Client: The target is a host attachment protein from Paracoccaceae: MVREGMKTRRNMILVAAERDLRLLVADGSDEPIKELRHVRAADLDRAASDGLRLGRFPKLIADFVESEWRKGGYDRLTLVAGAQMLRDMRQELPDRLRDRIAAVLDREMIDRPLRDIAGQLRAVHAI

The starting antibody Fv, with its heavy chain (HC) and light chain (LC) each numbered sequentially, is: VH: EVQLLESGGGLVQPGGSLRLSCAASGFDFDFNGMSWVRQAPGKGLEWVSAINLFSETTYYADSVKGRFTISRDNSKNTLYLQMNSLRAEDTAVYYCAKSPSWPPILEFWGQGTLVTVSS VL: DIQMTQSPSSLSASVGDRVTITCRASQSISDDLNWYQQKPGKAPKLLIYAASRLESGVPSRFSGSGSGTDFTLTISSLQPEDFATYYCQQYFDTPLTFGQGTKVEIK

This is the structural model for those sequences.
């Protein structure tokens, strides 16, 4: 039986900015993080490709996270975004996922290389 | 520059109530988990309560469940512990501590405030 | 509840000695173990998290090892400022629990 906190668990890492997100994974205790997807708001909502309004994207991110969570056997979720996006996602994420948040970084890191993101996650004990 | 400053400790009779505060600064209070840990004089550390960094779900040790309530006010960067129905065994120094991750890794601790429950 | 048992309860050692403190969990906790140092009259200070990861600003003479149920804190060359009580603490499951502590005295 796999218990919460086991080393081999998969940590979903979401890096978000105003109009895009990066989906990362940490799935070994000492493994670096891997990038699975880089998704733009237009890719999530074709009707919004011409004029995505601010304020809808947190809901689209929450729906994307919930969908990917169901597919991937993840145990934990880590969020990396600016403070307002983090507050918006707190309102949009279902309760089940909110209790699975292992760390939150109030940082704009969408354009940072994976090694920089990993360094910040280590600094908050998230990986 | 991280600071955690506990206050509200003192002498109280058994059955009484006391409210502890922990003023926080130097970090993003809104996205950190917070815990209370106590230490009876000459004894070891005992975790008392925690609040999750994101969902704000609260957790309690069995010894205080139903008597103590952890809460936070993010607009004031302040953590609270409401202690009711106090007992002699609640006598301890109470520390607040912060964790940037969940489950908690208590990376920074305040100086503590002494609670004495005695007749 | 997960019980944490430290050994020894106290020890005396000389400056320069290698000191080893053990911590045993009543069930597997993976590597979800912290080590804290507490000096008299002060709050605890985090030394090691995730069993073996050194917290920023902690001297490299401190190291941790172990996984599952058996864990070790090692001080490779004891210094006068290492006089303190050391606690392990599991964060695998609530309630969070500490070992009873190990007091290290300098001869």
């Amino acid at each position: 039986m796999v218990r919460e906190g086991m080393k081999t668990r998969r940590n979903m890492i979401l890096v978000a900015a105003e109009r895009d997100l990066r989906l990362l994974v940490a799935d070994g205790s000492d493994e670096p993080i891997k990038e699975l997807r880089h998704v733009r708001a237009a890719d999530l909502d074709r009707a919004a490709s011409d004029g995505l309004r601010l304020g809808r994207f947190p809901k689209l991110i929450a729906d994307f996270v919930e969908s990917e969570w169901r597919k991937g056997g993840y145990d934990r979720l880590t969020l990396v975004a600016g403070a307002q996006m983090l507050r918006d996602m707190r309102q949009e994420l279902p309760d089940r996922l909110r209790d699975r948040i292992a760390a939150v970084l109030d940082r704009e890191m969408i354009d940072r290389p994976l090694r920089d993101i990993a360094g910040q996650l280590r600094a908050v004990h998230a990986i | 520059e991280v600071q955690l400053l506990e206050s509200g400790g003192g002498l109280v009779q058994p059955g009484g109530s006391l409210r502890l505060s922990c003023a926080a600064s130097g970090f993003d209070f809104d996205f950190n988990g917070m815990s209370w840990v106590r230490q009876a004089p000459g004894k070891g550390l005992e975790w008392v309560s925690a609040i999750n960094l994101f969902s704000e779900t609260t957790y309690y040790a069995d010894s205080v469940k139903g008597r103590f309530t952890i809460s936070r006010d993010n607009s004031k960067n302040t953590l609270y512990l409401q202690m009711n129905s106090l007992r002699a065994e609640d006598t301890a120094v109470y520390y607040c501590a912060k964790s940037p991750s969940w489950p908690p890794i208590l990376e920074f601790w305040g100086q503590g405030t002494l609670v004495t429950v005695s007749s | 509840d997960i019980q944490m048992t430290q050994s020894p309860s106290s020890l005396s050692a000389s400056v320069g000695d290698r000191v080893t403190i053990t911590c045993r969990a009543s069930q597997s906790i993976s590597d979800d173990l912290n080590w804290y140092q507490q000096k008299p009259g002060k709050a605890p200070k985090l030394l090691i998290y995730a069993a073996s990861r050194l917290e920023s600003g902690v001297p490299s003479r401190f190291s941790g090892s172990g996984s599952g149920t058996d864990f070790t804190l090692t001080i490779s060359s004891l210094q006068p400022e290492d006089f303190a009580t050391y606690y392990c603490q599991q964060y695998f499951d609530t309630p969070l629990t500490f070992g009873q502590g190990t007091k290290v005295e300098i001869k």

Consultant: All structures and binding effects here come from computation, not measurement.

Client: The first mutant is HC F31L with LC D93N. HC F31 packs against target L86, R90 and V104, while LC D93 has no stable contact. Does it lose affinity?

Consultant: Yes, predicted affinity is lost, so the starting design remains the current lead. HC L31 keeps target L86 and V104 but misses R90, and LC N93 stays unengaged. The smaller side chain may cover this patch less well, though the replacements come as a pair.

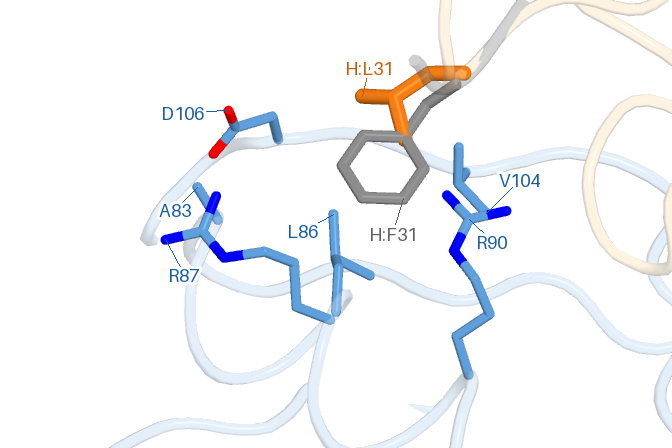
HC F31L near target L86, R90 and V104, with the old side chain gray, the new one orange and target residues blue. Dashes in these pictures mark polar contacts in a single prediction; only those that persist from model to model count as bonds in the text.

Client: HC D30 forms salt bridges with target R87 and R90, plus a backbone hydrogen bond to R90. In the model, does HC D30E tighten or loosen the complex?

Consultant: It tightens the modelled complex and becomes the current lead. HC E30 keeps both bridges, but the hydrogen bond goes, as does LC D31's bridge to target K7. Glutamate's longer reach may suit the arginines, although the contacts show no obvious gain.

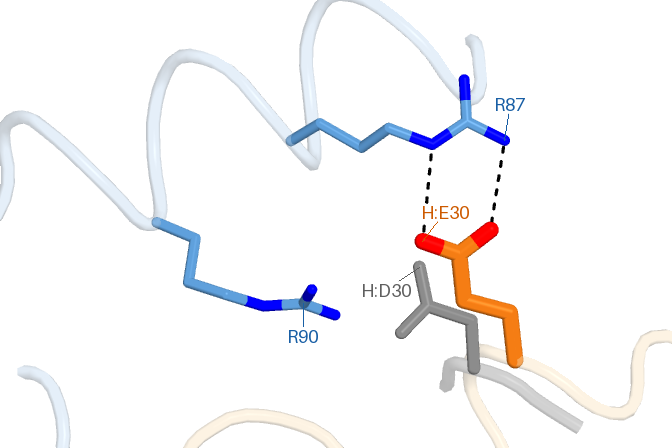
HC D30E with target R87 and R90.

Client: Next is HC T57K/S101T/E107D with LC R53N. HC T57 now has no lasting contact, HC S101 and E107 rest against target H125, and LC R53 hydrogen-bonds to the target I127 backbone. Does this strengthen binding?

Consultant: Yes, it strengthens predicted binding, and all four replacements carry forward. HC K57 gains a salt bridge to target D99, HC T101 and D107 stay on H125, and LC N53 lets go. HC E56 also pairs with target R90. The new charge pairs plausibly help, but no single replacement can take the credit.

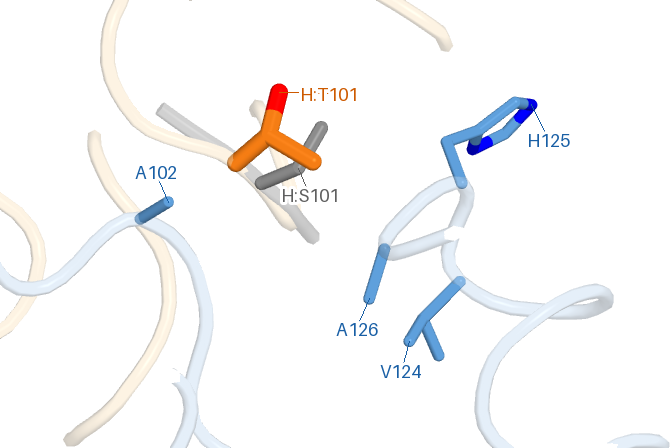
HC S101T with target V124, H125 and A126.

Client: HC F54, in CDR-H2, sits among target L79, R90, L93, R98, I101 and V104. Does HC F54M lose affinity?

Consultant: No, predicted affinity is about preserved, and the current lead stays. HC M54 touches only target R90, I101 and V104. A flexible hydrophobic side chain may fill enough of this largely nonpolar pocket.

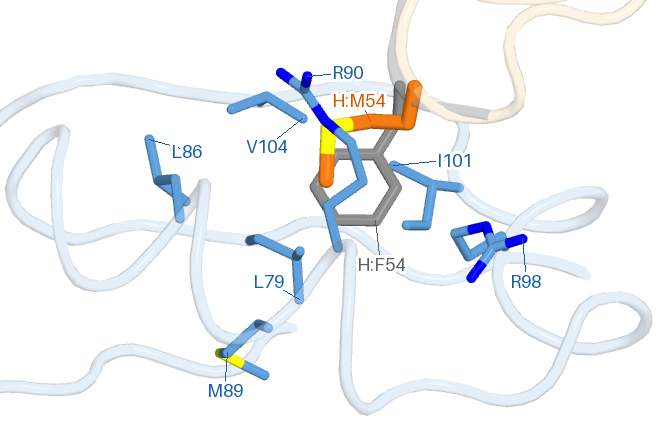
HC F54M with target L79, R90, I101 and V104.

Client: Consider HC F54W/P100Y. HC F54 occupies that pocket, and HC P100, in CDR-H3, lies against target V124 and H125. Is the modelled complex tighter or looser?

Consultant: Tighter, making this the current lead. HC W54 adds target M89 and loses L93, while HC Y100 keeps only V124. HC D28 gains a salt bridge to target R107 and a hydrogen bond to the D106 backbone, though HC E30 loses its bridge to R90. The larger rings may fill the interface better, but this mutant cannot separate their effects.

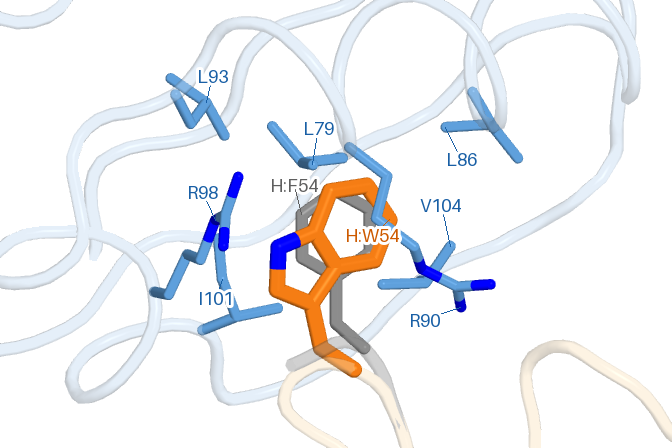
HC F54W with target L79, R90, R98, I101 and V104.

Client: HC F31 now touches target A83, L86, R90, V104 and D106, and HC Y100 touches V124. Does HC F31R/Y100F strengthen binding?

Consultant: No, predicted binding gets much weaker, so neither is kept. HC R31 forms a salt bridge with target D106 but abandons A83, L86 and R90. HC F100 spreads onto target A103, V104 and L105, and HC D28 loses its contacts. A charge on the hydrophobic patch is a likely cost, though the missing tyrosine hydroxyl could also matter.

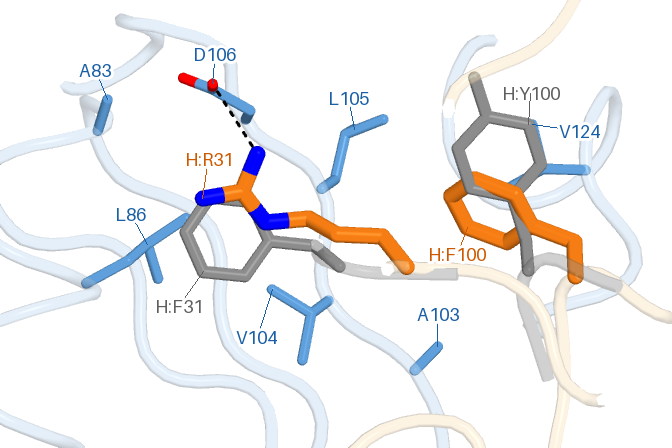
HC F31R/Y100F with target L86, V104, D106 and V124.

Client: Take HC N52K/W54F/Y100D with LC T94V. HC W54 fills the pocket and HC Y100 meets target V124, while HC N52 and LC T94 hold no consistent contact. Is affinity lost?

Consultant: Yes, predicted affinity falls, and the current lead stands. HC K52 hydrogen-bonds to the target D99 backbone and HC D100 to H125, while LC V94 stays free. HC F54 loses target M89 and the backbone hydrogen bond to R90. The new polar contacts may not repay the lost aromatic bulk.

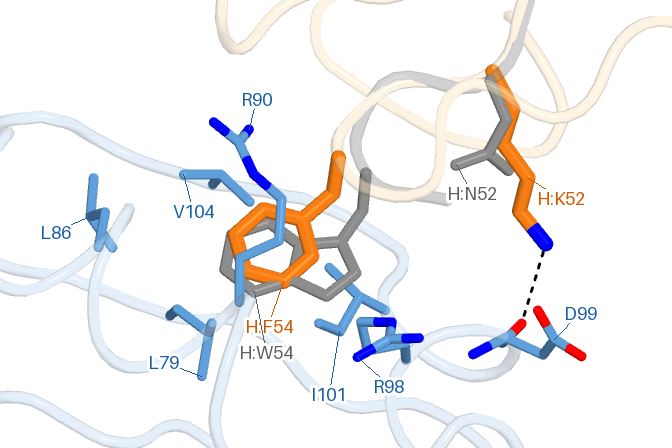
HC W54F/N52K with target R90, D99, I101 and V104.

Client: HC Y100P alone restores proline where tyrosine meets target V124. Does the modelled complex tighten or loosen?

Consultant: It loosens, so tyrosine stays. HC P100 still touches target V124, leaving the contacts uninformative. Still, this isolates a predicted benefit of tyrosine over proline, perhaps through its broader surface or the loop's shape.

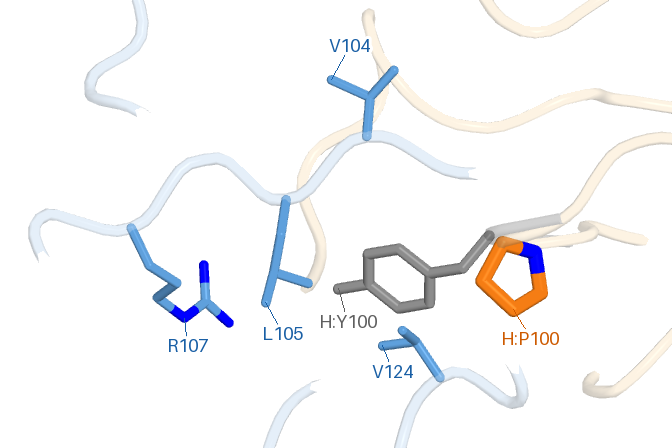
HC Y100P with target V104, L105 and V124.

Client: LC D32, in CDR-L1, forms a salt bridge with target R9. Does LC D32E strengthen binding?

Consultant: No, predicted binding stays about the same, and the current lead is unchanged. LC E32 only grazes target R9, suggesting that this bridge contributes little.

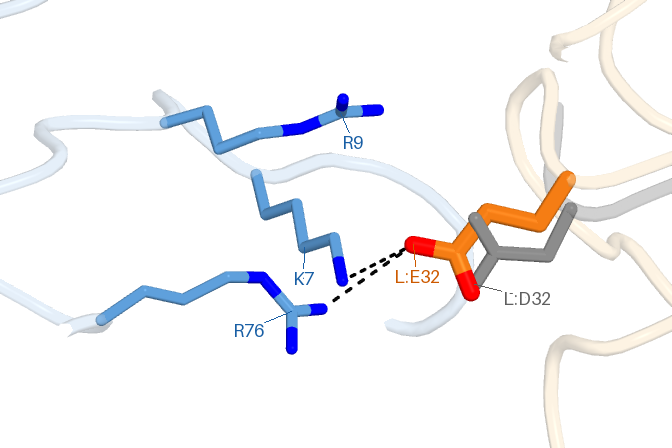
LC D32E with target K7, R9 and R76.

Client: HC D107 rests against target H125. Does HC D107Q lose affinity?

Consultant: Yes, the model predicts a loss, so aspartate stays. HC Q107 keeps target H125 and adds a hydrogen bond to the A123 backbone, but HC D28 loses its bonds to target D106 and R107. The acid may suit the histidine or help position CDR-H3.

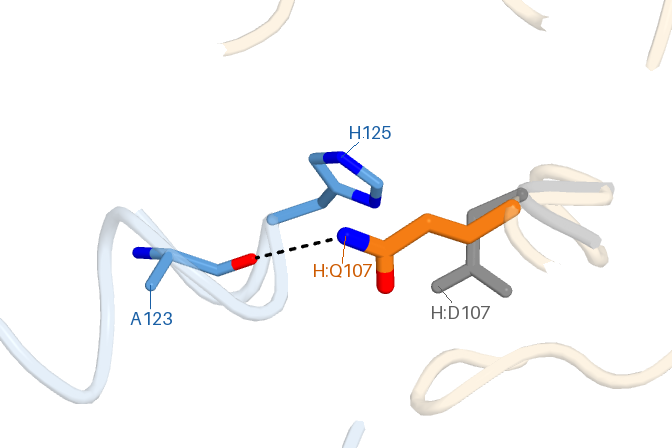
HC D107Q with target A123 and H125.

Client: LC D31 just brushes target R9. Does LC D31R tighten or loosen the modelled complex?

Consultant: Neither, and the current lead remains. LC R31 finds no regular partner, so this position probably lies too far out for charge reversal to matter.

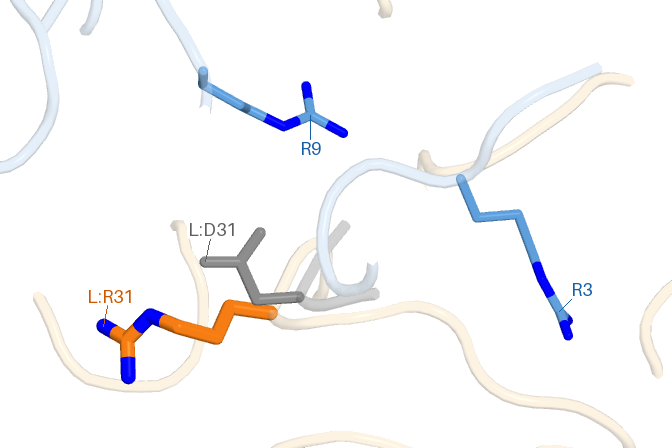
LC D31R with target R3 and R9.

Client: HC F31 covers the patch around target L86 and V104, and HC W54 fills the neighboring pocket. Does HC F31D/W54D strengthen binding?

Consultant: No, predicted binding is far weaker, and the mutant is dropped. The model cannot place it reliably, so its contacts are unknown. Despite the nearby target arginines, small acids presumably cannot replace the rings' hydrophobic packing.

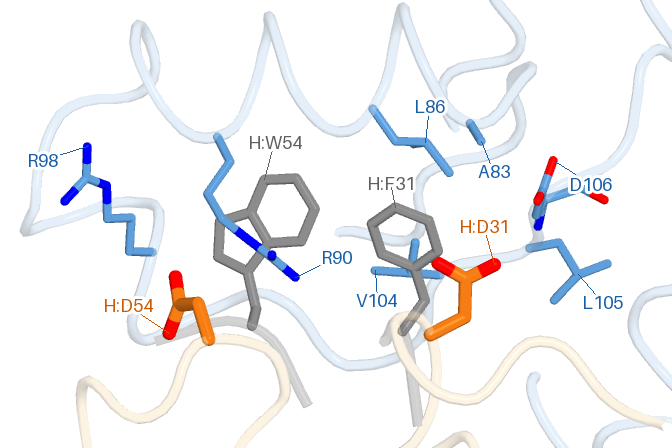
HC F31D/W54D laid onto the current lead's pose, with target L86, R90, R98 and V104.

Client: HC F31M alone changes the ring touching target A83, L86, R90, V104 and D106. Does it lose affinity?

Consultant: Yes, computed affinity drops, so phenylalanine stays. HC M31 retains only target L86 and V104, and HC D28 loses its contacts. As with leucine, hydrophobicity alone seems insufficient, and the broad ring probably covers this surface better.

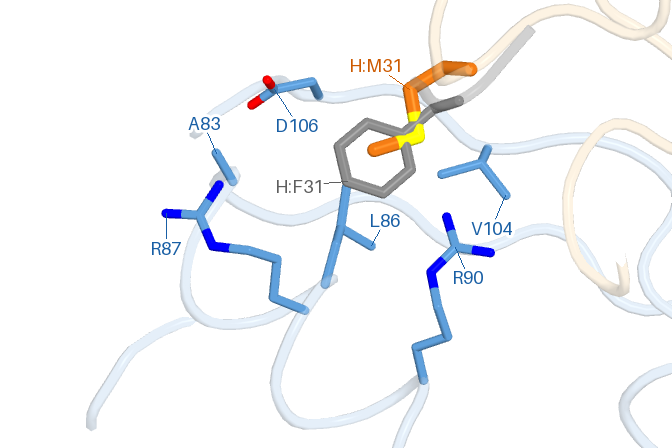
HC F31M with target A83, L86, R90 and V104.

Client: HC E30 pairs with target R87, and HC D107 touches H125. Does HC E30F/D107H tighten or loosen the modelled complex?

Consultant: It loosens it, and neither replacement is kept. HC F30 lies against target R87 and R90 without a salt bridge, HC H107 stays on H125, and HC D28 again loses its bonds. Removing either acid could be responsible.

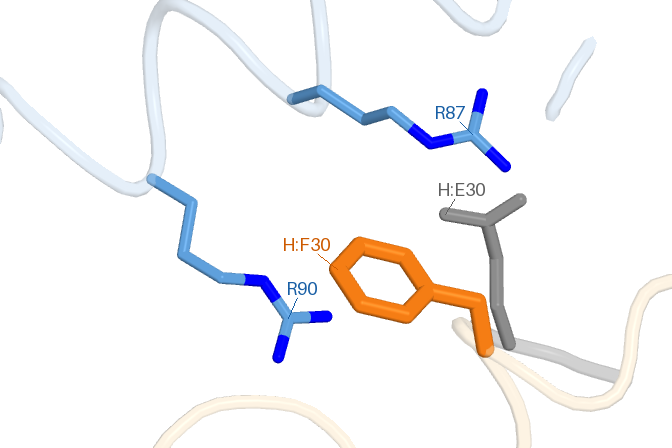
HC E30F with target R87 and R90.

Client: HC W102, in CDR-H3, makes a backbone-to-backbone hydrogen bond with target A102. Does HC W102M strengthen binding?

Consultant: No, predicted binding gets far weaker, so tryptophan stays. HC M102 keeps that bond, so the local contacts don't explain the drop. HC F31 loses target R90 and HC W54 trades M89 for L86, hinting that the large ring supports the surrounding loops.

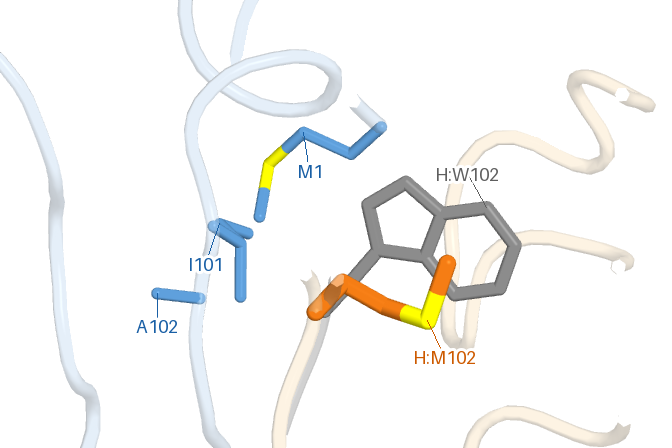
HC W102M with target M1, I101 and A102.

Client: LC D31 skims target R9, and LC D32 forms a salt bridge with it. Does LC D31L/D32E lose affinity?

Consultant: No, predicted affinity is essentially preserved, and the current lead stays. LC L31 makes no stable contact, while LC E32 keeps the bridge. This edge again appears tolerant.

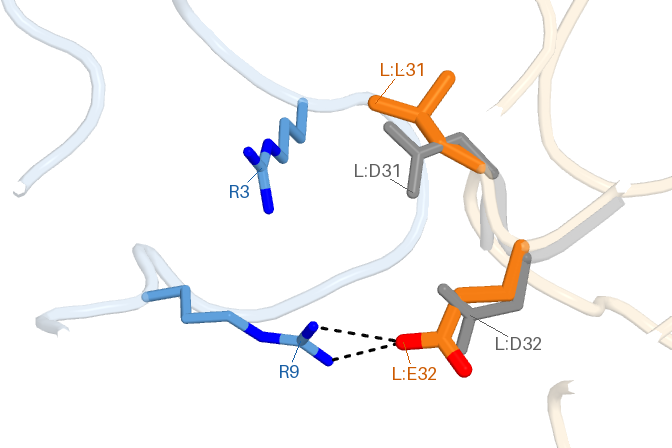
LC D31L/D32E with target R3 and R9.

Client: Which design is best overall?

Consultant: The one carrying HC D30E/F54W/T57K/P100Y/S101T/E107D and LC R53N. It is predicted to bind far better than the start, with a confidently modelled interface: VH: EVQLLESGGGLVQPGGSLRLSCAASGFDFEFNGMSWVRQAPGKGLEWVSAINLWSEKTYYADSVKGRFTISRDNSKNTLYLQMNSLRAEDTAVYYCAKSYTWPPILDFWGQGTLVTVSS VL: DIQMTQSPSSLSASVGDRVTITCRASQSISDDLNWYQQKPGKAPKLLIYAASNLESGVPSRFSGSGSGTDFTLTISSLQPEDFATYYCQQYFDTPLTFGQGTKVEIK

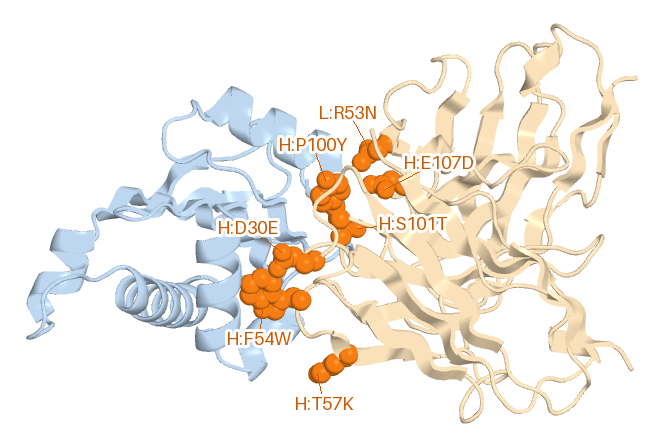
The final complex, with the target pale blue, the binder pale orange and side chains that differ from the start as orange spheres.

Client: What does this target want from a binder?

Consultant: The predictions favor large hydrophobic side chains on the HC: F31 over target L86 and V104, W54 in the pocket by L79 and I101, Y100 against V124, and W102 beside A102. HC position 54 tolerates methionine in place of phenylalanine, whereas HC position 31 prefers its ring.

Around that core, they favor acids at HC 28, 30 and 107, facing target R107, R87 and H125 respectively. HC K57 complements target D99, though its contribution is never isolated. LC positions 31 and 32 appear to matter little.

The predictions argue against charges at HC 31 or 54, slimmer side chains at HC 31 or 102, and removing the acid at HC 107, even when the replacement brings a new hydrogen bond or salt bridge.